# Antibody variants against a cysteine-rich small protein from Eubacteriales

This site on a cysteine-rich small protein from Eubacteriales poses a mixed chemical problem. Hydrophobic side chains on its helices lie among loops rich in lysine, aspartate and exposed backbone, so a binder must cover nonpolar surface while satisfying the polar groups around it.

Target sequence: MKTQTENFKFFSHKDCEFFPCHKVKNPDDFNCLFCYCPLYALGDKCGGNFKYTENGIKDCSDCMIPHTRKAFDYITAHFDQIKELAQKK

Starting antibody Fv: VH: EVQLLESGGGLVQPGGSLRLSCAASGFTFDDYLMSWVRQAPGKGLEWVSSILPDFDDEYYADSVKGRFTISRDNSKNTLYLQMNSLRAEDTAVYYCARNNGFLGNFRSPMDVWGQGTTVTVSS VL: QAVLTQPASLSASPGASASLTCTLRSGFKVSYEDIYWYQQKPGSPPQYLLRYDALNDKQQGSGVPSRFSGSKDASANAGILLISGLQSEDEADYYCMITDSNTNVFGGGTKLTVL

The two are predicted to dock like this:
């Protein structure tokens, strides 16, 4: 699908009570489109800055990838891996 | 060819200041997390500071917080480290490194290193 | 209390293998971590060797020979750099590293002597 602009790749939710939910110098560049990152389901294969809690729960609180202007391209490049997780068995 | 070249080291008295530069070439500097790592004489590697590519957010080791400032100028492909209130324990070779962490990901190797620049803090 | 502990030195013969350990402090689990390894020869900057990641997959640095490999010992809470077929040019200092949130933490380094 081809468009004249790429507005679908960026969303800044400035009315959010937590905006920006990470410390950043340039909040106008803070992307909220993937506030709940789809790559969470990939576990260790997401390529992001994750850690595990004491109980083994994946914690992405320090990861900035989904908040970048390039996040759409990065996250959607992993769609085949996400699709494999969703495949009917 | 990917290259990093540090400069600005020298001899300085305690309490003094020094600014290090790291000239980058051969890659899209704007896309990468950049780091400073130091090595005191006869000692191991110590991470000092990193700066994100997209947000210019700065991160520091506790040992340098409040005294050192990392910055970058993407138009000049240059990384900086402003060092203030220098102490004898800051004496080290300072390396510039590129983290191969796409979009500022700290969970990444430092895959390119400069040759280092020497800082000596001596009375 | 160091986050990563490495033995200060290790010696091995040419053609043999060396296992260099990187032990994580209590509060870290080696199975959760990517362990990065760097080589440093005297008078030179460090060079990236490889990562042994949280899925136990290896990612080799550019130009790094396959005789360098990684593993983990979960019972010792340690990452391991294995160097097989030791050559005289492998004599160097070796550092492990992990990421802790938005920081990087290095081990103290191991001096490998090839006799």
């Amino acid at each position: 699908m081809k468009t004249q602009t790429e507005n679908f790749k960026f969303f800044s939710h400035k009315d959010c009570e937590f905006f920006p939910c990470h410390k950043v110098k340039n909040p106008d560049d803070f992307n909220c489109l993937f506030c709940y990152c789809p790559l969470y389901a990939l576990g260790d294969k997401c390529g992001g800055n994750f850690k595990y809690t004491e109980n083994g729960i994946k914690d992405c609180s320090d990861c900035m990838i989904p908040h970048t202007r390039k996040a759409f391209d990065y996250i959607t490049a992993h769609f085949d891996q996400i699709k494999e997780l969703a495949q009917k068995k | 060819e990917v290259q990093l070249l540090e400069s600005g080291g020298g001899l300085v008295q305690p309490g003094g200041s020094l600014r290090l530069s790291c000239a980058a070439s051969g890659f899209t500097f704007d896309d990468y997390l950049m780091s400073w790592v130091r090595q005191a004489p006869g000692k191991g590697l110590e991470w000092v500071s990193s700066i994100l590519p997209d947000f210019d957010d700065e991160y520091y080791a506790d040992s340098v917080k409040g005294r050192f400032t990392i910055s970058r100028d993407n138009s000049k492909n240059t990384l900086y480290l402003q060092m203030n209130s220098l102490r004898a324990e800051d004496t080290a070779v300072y390396y510039c490194a590129r983290n191969n962490g796409f979009l500022g990901n700290f969970r990444s190797p430092m895959d390119v290193w400069g040759q280092g620049t020497t800082v000596t803090v001596s009375s | 209390q160091a986050v990563l502990t490495q033995p200060a030195s290790l010696s091995a013969s040419p053609g043999a293998s060396a296992s260099l350990t990187c032990t994580l402090r209590s509060g870290f689990k080696v199975s959760y971590e990517d362990i990065y390894w760097y080589q440093q020869k005297p008078g030179s900057p460090p060079q990236y060797l490889l990562r042994y990641d949280a899925l136990n997959d290896k990612q080799q640095g550019s130009g790094v020979p396959s005789r360098f490999s990684g593993s983990k010992d979960a019972s010792a809470n340690a990452g391991i750099l294995l160097i097989s077929g030791l050559q005289s040019e492998d004599e160097a200092d070796y550092y492990c590293m992990i990421t802790d949130s938005n920081t990087n933490v290095f081990g103290g380094g191991t001096k490998l002597t090839v006799l």

Residues are numbered sequentially along each chain, and antibody residues are marked VH or VL. All structures and outcomes here are computed rather than measured, and real binding may differ.

In the starting model, CDR-H2 lies between the target loop around Val24 and the helical residues Met64 and His67. CDR-H3 reaches target Gly47 to Phe50, Ile65 and Tyr74, while the VL loops meet target residues including Asp44, Tyr52 and Asp62. Each variant is made from the best design so far and compared with it.

## CDR-H2 and CDR-L1 against the target loops

VH Asp57Asn, in CDR-H2, is predicted to improve binding. The aspartate rests against target Val24 and hydrogen bonds to the backbone of Lys25. Asparagine keeps these contacts and adds a bond to the backbone of target Lys23, probably because its amide can donate a hydrogen bond where a carboxylate cannot.

Nearby, VH Phe55 gains a backbone bond with target Asn26, and VH Asp56 replaces VH Glu58 in packing against target Lys25. VL Asn102 also comes into contact with target Asp62. The mutation is carried forward.

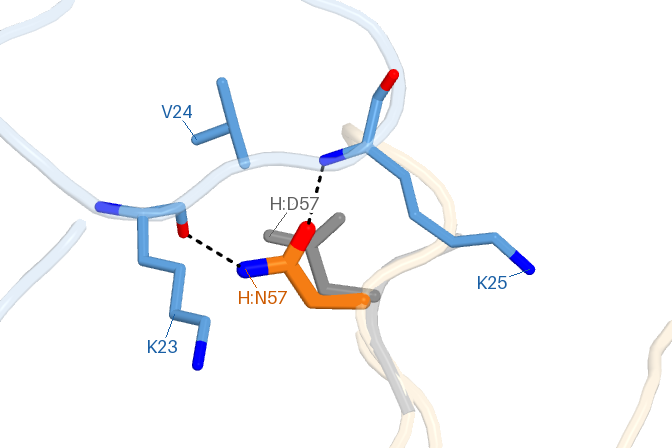
VH Asp57Asn is shown with the old side chain in gray, the new one in orange, and target Lys23, Val24 and Lys25 in blue. The close-ups each come from a single predicted structure, whose polar contacts are dashed; a bond that most other predictions lack is treated as absent in the text.

With VL Tyr32Lys, in CDR-L1, computed binding goes down sharply. The tyrosine lies against target Tyr52 and Gly56 and bonds to the Gly56 backbone. The variant cannot be placed reliably on the target, so its contacts are unknown. A flexible, charged chain is presumably a poor substitute for a flat ring with a hydroxyl.

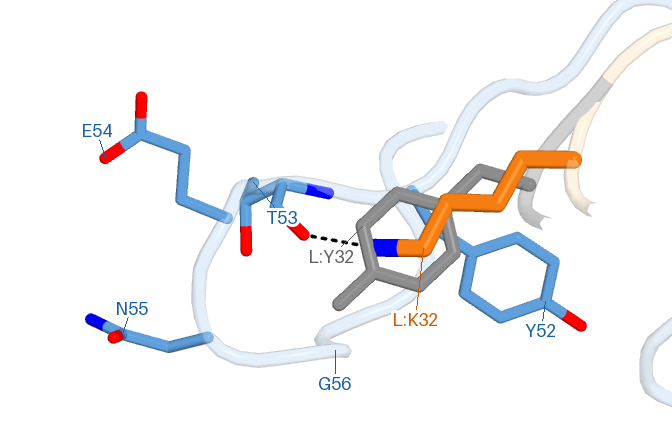
VL Tyr32Lys is shown beside the target segment from Tyr52 to Gly56.

VH Asp56Thr, in CDR-H2, is predicted to impair binding severely. The aspartate touches target Lys25 and hydrogen bonds to Asn26, whereas the threonine variant has no dependable bound structure. Losing a negative charge beside a lysine may matter, as may a change in the loop's preferred shape.

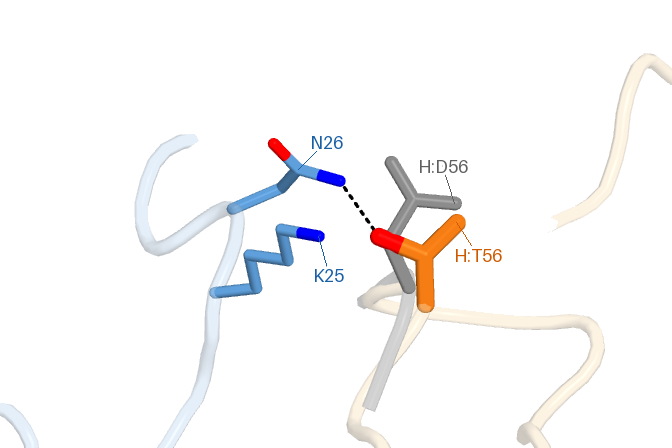
VH Asp56Thr is shown with target Lys25 and Asn26.

## CDR-H3 at target Phe50 and CDR-H2 around target Val24

Computed binding falls steeply with VH Arg107His, in CDR-H3. Arginine lies against target Phe50 and hydrogen bonds to its backbone. The model offers no trustworthy arrangement for the variant, but histidine is shorter and mostly neutral, and may be unable to reach that backbone.

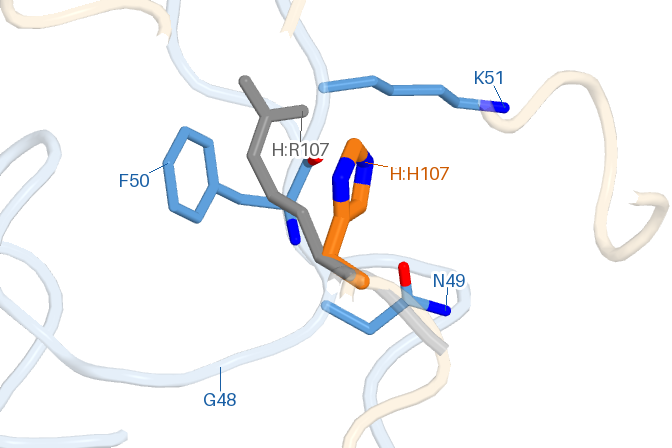
VH Arg107His is laid onto the earlier design's pose, beside target Gly48 to Lys51.

VH Asp56Ser also brings a large drop in computed binding. No reliable complex shows what becomes of the contacts with target Lys25 and Asn26. Because serine is unbranched, branching alone is unlikely to explain the threonine result, and the shared loss of the carboxylate is a more plausible cause.

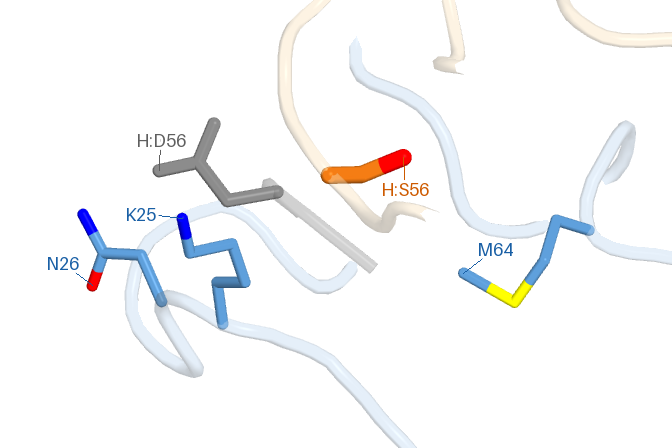
VH Asp56Ser is shown with target Lys25, Asn26 and Met64.

For VH Phe55Asn, in CDR-H2, the prediction is much weaker binding. The phenyl ring sits among target Val24, Asp29, Phe30, Met64, His67 and Thr68, while its backbone bonds to that of target Lys25 and Asn26. The variant's placement is uncertain. A small polar amide probably cannot fill this largely nonpolar pocket.

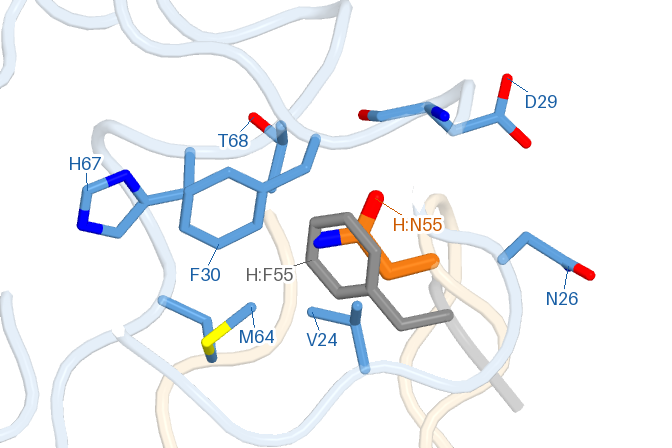
VH Phe55Asn is shown among target residues including Val24, Phe30, Met64 and His67.

VH Asn57Ser lowers computed binding. Serine keeps the bond to the backbone of target Lys23 but gives up the Lys25 bond and the contact with Val24. VH Phe55 also loses its backbone bond with target Asn26, although VH Leu52 now touches target Met64. Serine seems too short to bridge the target loop as asparagine does.

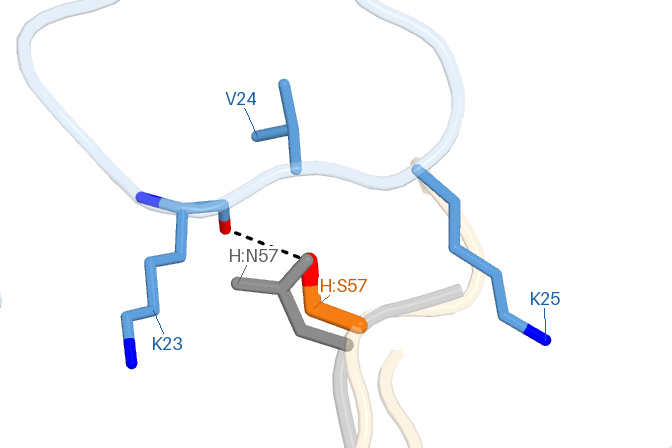
VH Asn57Ser is shown with target Lys23, Val24 and Lys25.

VH Arg107Leu is predicted to impair binding greatly. The variant has no well-defined position on the target. Leucine could in principle supply nonpolar contact with target Phe50, but its side chain cannot replace arginine's hydrogen bond, which suggests that hydrophobic bulk is insufficient here.

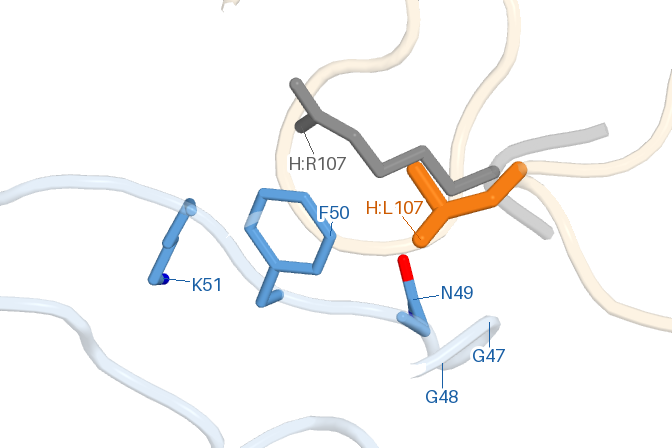
VH Arg107Leu is laid onto the earlier design's pose, beside target Gly47 to Lys51.

With VH Arg107Gly, computed binding again goes far down, and the model settles on no convincing complex. Glycine removes the whole side chain that meets target Phe50, and it may also make CDR-H3 more flexible.

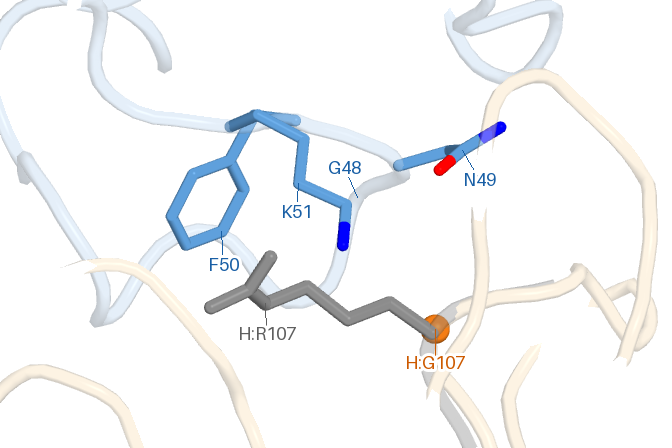
VH Arg107Gly is shown with target Gly48, Asn49, Phe50 and Lys51.

VH Phe55Gln causes a large predicted loss of binding, leaving the new contacts unresolved. Glutamine is longer than asparagine, yet it still offers a polar amide where the ring met target Val24, Phe30 and Met64. Extra reach apparently does not make up for the missing hydrophobic surface.

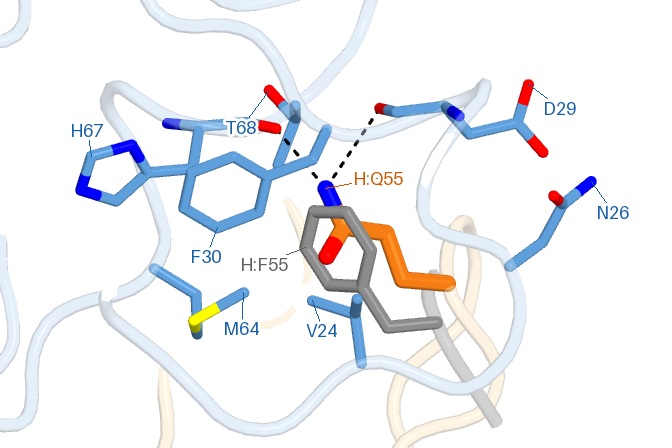
VH Phe55Gln is shown among target residues including Val24, Phe30, Met64 and Thr68.

Computed binding is likewise far lower for VH Phe55Ser. Its bound geometry is unclear, but serine would leave most of the ring's space empty. Together, the polar replacements suggest that VH Phe55 serves as a hydrophobic anchor.

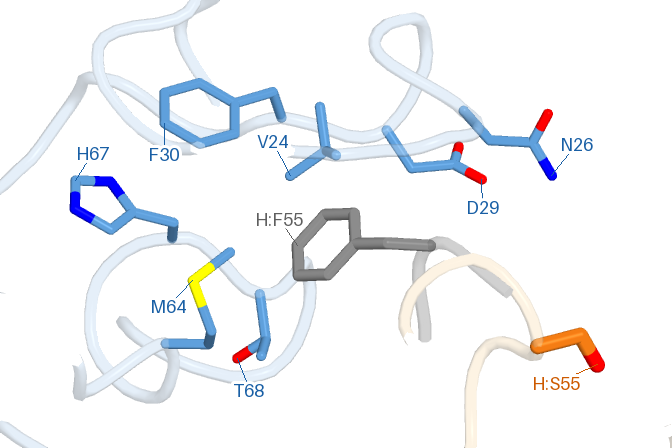
VH Phe55Ser is laid onto the earlier design's pose, near target Val24, Phe30, Met64 and His67.

VH Arg107Lys is predicted to impair binding. Lysine keeps contact with target Phe50 and also touches Asn49, but the bond to the Phe50 backbone disappears. Elsewhere, VH Asn105 gains a bond to the backbone of target Gly48, and VH Asp56 no longer rests against target Lys25. The loss is milder than with histidine, leucine or glycine, so a long, positive side chain may do part of the job, with arginine's guanidinium better shaped for the hydrogen bond.

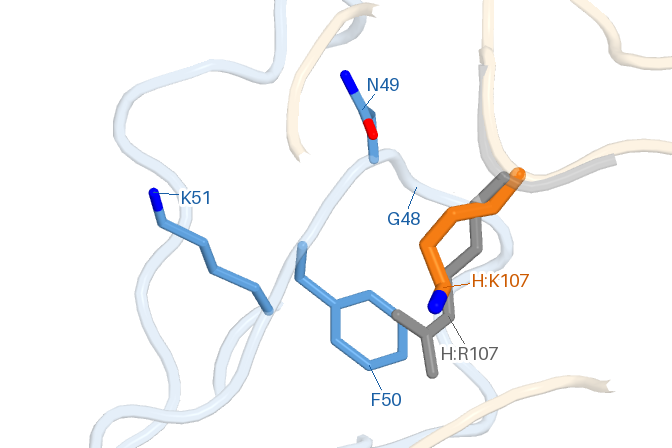
VH Arg107Lys is shown beside the target segment from Gly48 to Lys51.

## CDR-H3 and CDR-L2 along target Asp44 to Asn49

VH Phe106Thr, in CDR-H3, sends computed binding sharply down. The phenylalanine only grazes target Asn49, and the variant cannot be positioned with confidence, so the contacts do not explain the result. The ring may support the shape of CDR-H3 within the antibody.

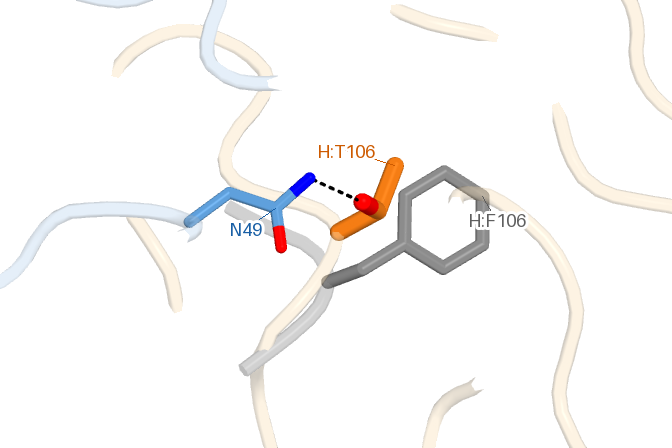
VH Phe106Thr is shown with target Asn49.

With VL Leu55Ser, in CDR-L2, computed binding goes up. Leucine lies against the charged target residues Asp44 and Lys45. Serine instead hydrogen bonds to Asp44, and VL Asp57 gains a salt bridge to target Lys45. A small hydroxyl side chain probably suits this charged surface better and may leave room for the ion pair. Packing is lost between VH Asp56 and target Lys25 and between VL Asn102 and target Asp62. The mutation joins VH Asp57Asn in the best design so far.

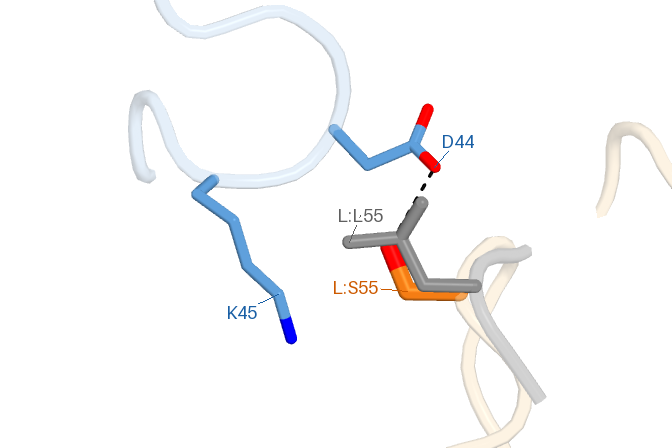
VL Leu55Ser is shown with target Asp44 and Lys45.

VH Phe102Pro, in CDR-H3, is predicted to improve binding. Phenylalanine contacts target Tyr74, and proline keeps that contact while also meeting Gly47. VH Arg107 gains contact with target Asn49 as well. Proline's compact ring and restricted backbone may help the loop settle against the target. This mutation is also carried forward.

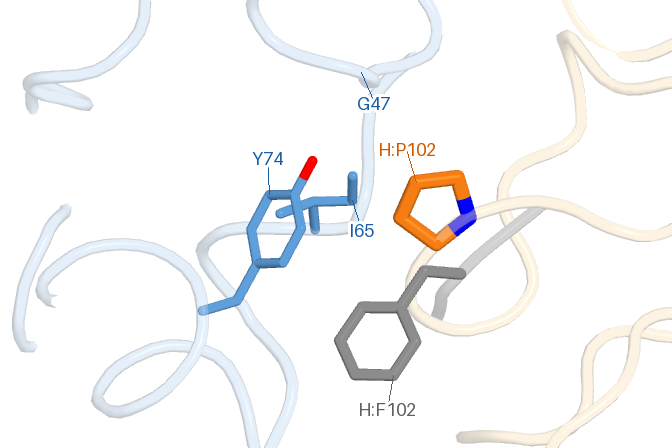
VH Phe102Pro is shown with target Gly47, Ile65 and Tyr74.

VH Asn105Thr, in CDR-H3, leaves computed binding about the same. Asparagine bonds to the backbone of target Gly47, Gly48 and Asn49 and lies against Gly48, Asn49 and Ile65. Threonine retains only the bond to the Asn49 backbone, so the other contacts may contribute less than their appearance suggests. The best design so far keeps asparagine.

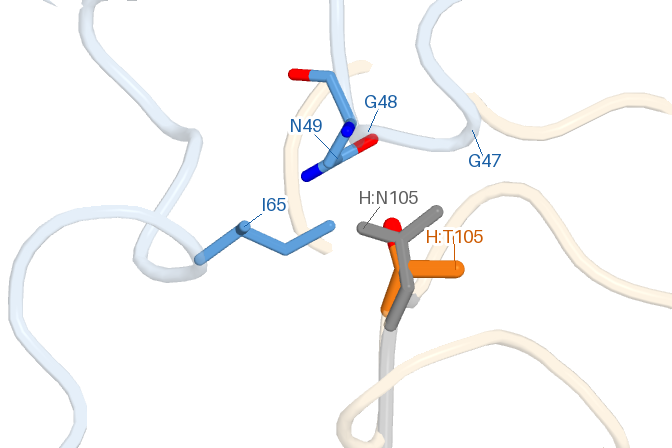
VH Asn105Thr is shown with target Gly47, Gly48, Asn49 and Ile65.

Computed binding goes down with VH Asn105Arg. Arginine bonds to the backbone of target Gly47 and touches Gly47 and Gly48, but loses the contacts with Asn49 and Ile65. Since asparagine and threonine both bond to the target Asn49 backbone, the cause may be the loss of that bond or the difficulty of fitting a long, charged side chain. The mutation is not kept.

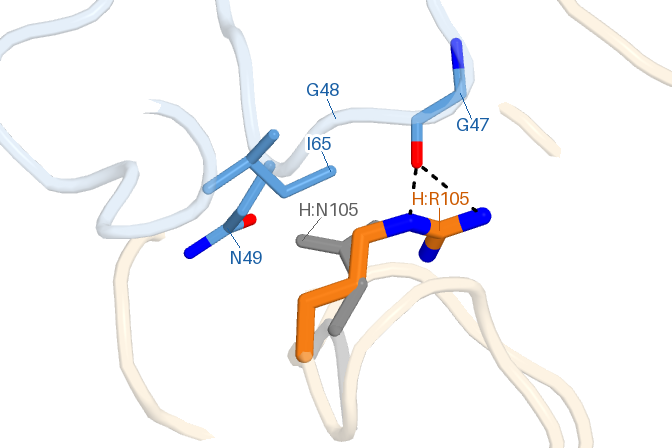
VH Asn105Arg is shown beside target Gly47 to Asn49 and Ile65.

## The whole interface

The best design overall is VH Asp57Asn + VH Phe102Pro + VL Leu55Ser. Its predicted binding is far better than that of the starting design, and its interface is modelled with moderate confidence.

Final sequence: VH: EVQLLESGGGLVQPGGSLRLSCAASGFTFDDYLMSWVRQAPGKGLEWVSSILPDFDNEYYADSVKGRFTISRDNSKNTLYLQMNSLRAEDTAVYYCARNNGPLGNFRSPMDVWGQGTTVTVSS VL: QAVLTQPASLSASPGASASLTCTLRSGFKVSYEDIYWYQQKPGSPPQYLLRYDASNDKQQGSGVPSRFSGSKDASANAGILLISGLQSEDEADYYCMITDSNTNVFGGGTKLTVL

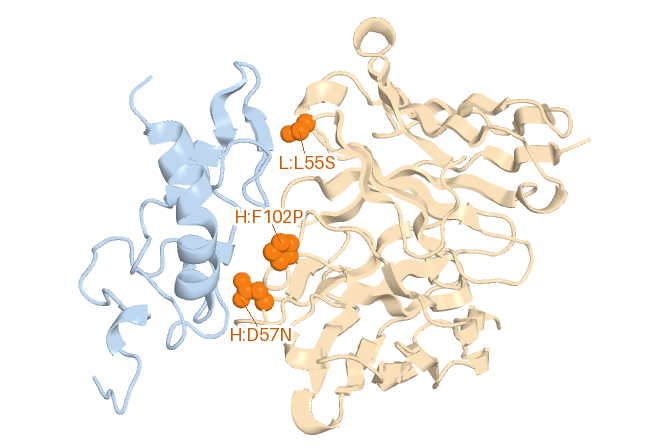
The final complex is shown with the target in pale blue, the antibody in pale orange and the side chains that differ from the start as orange spheres.

The predictions favor an interface carried by phenylalanine at VH 55 in the pocket around target Phe30 and Met64, tyrosine at VL 32 against target Tyr52, and arginine at VH 107 reaching the backbone of target Phe50. They also favor keeping VH Asp56 and VH Phe106, which appear to matter more than their direct contacts imply. The salt bridge from VH Asp31 to target Lys70 and the packing of VH Leu103 against target Ile65 and Tyr74 persist, but no variant tests them.

Along the target's loops, the preference is for compact side chains that can hydrogen bond: asparagine at VH 57, serine at VL 55, and asparagine or threonine at VH 105. Proline is preferred to phenylalanine at VH 102. The predictions argue against polar replacements at VH 55, lysine at VL 32, serine or threonine at VH 56, shorter side chains at VH 107, arginine at VH 105, and leucine at VL 55 against the charged target pair Asp44 and Lys45.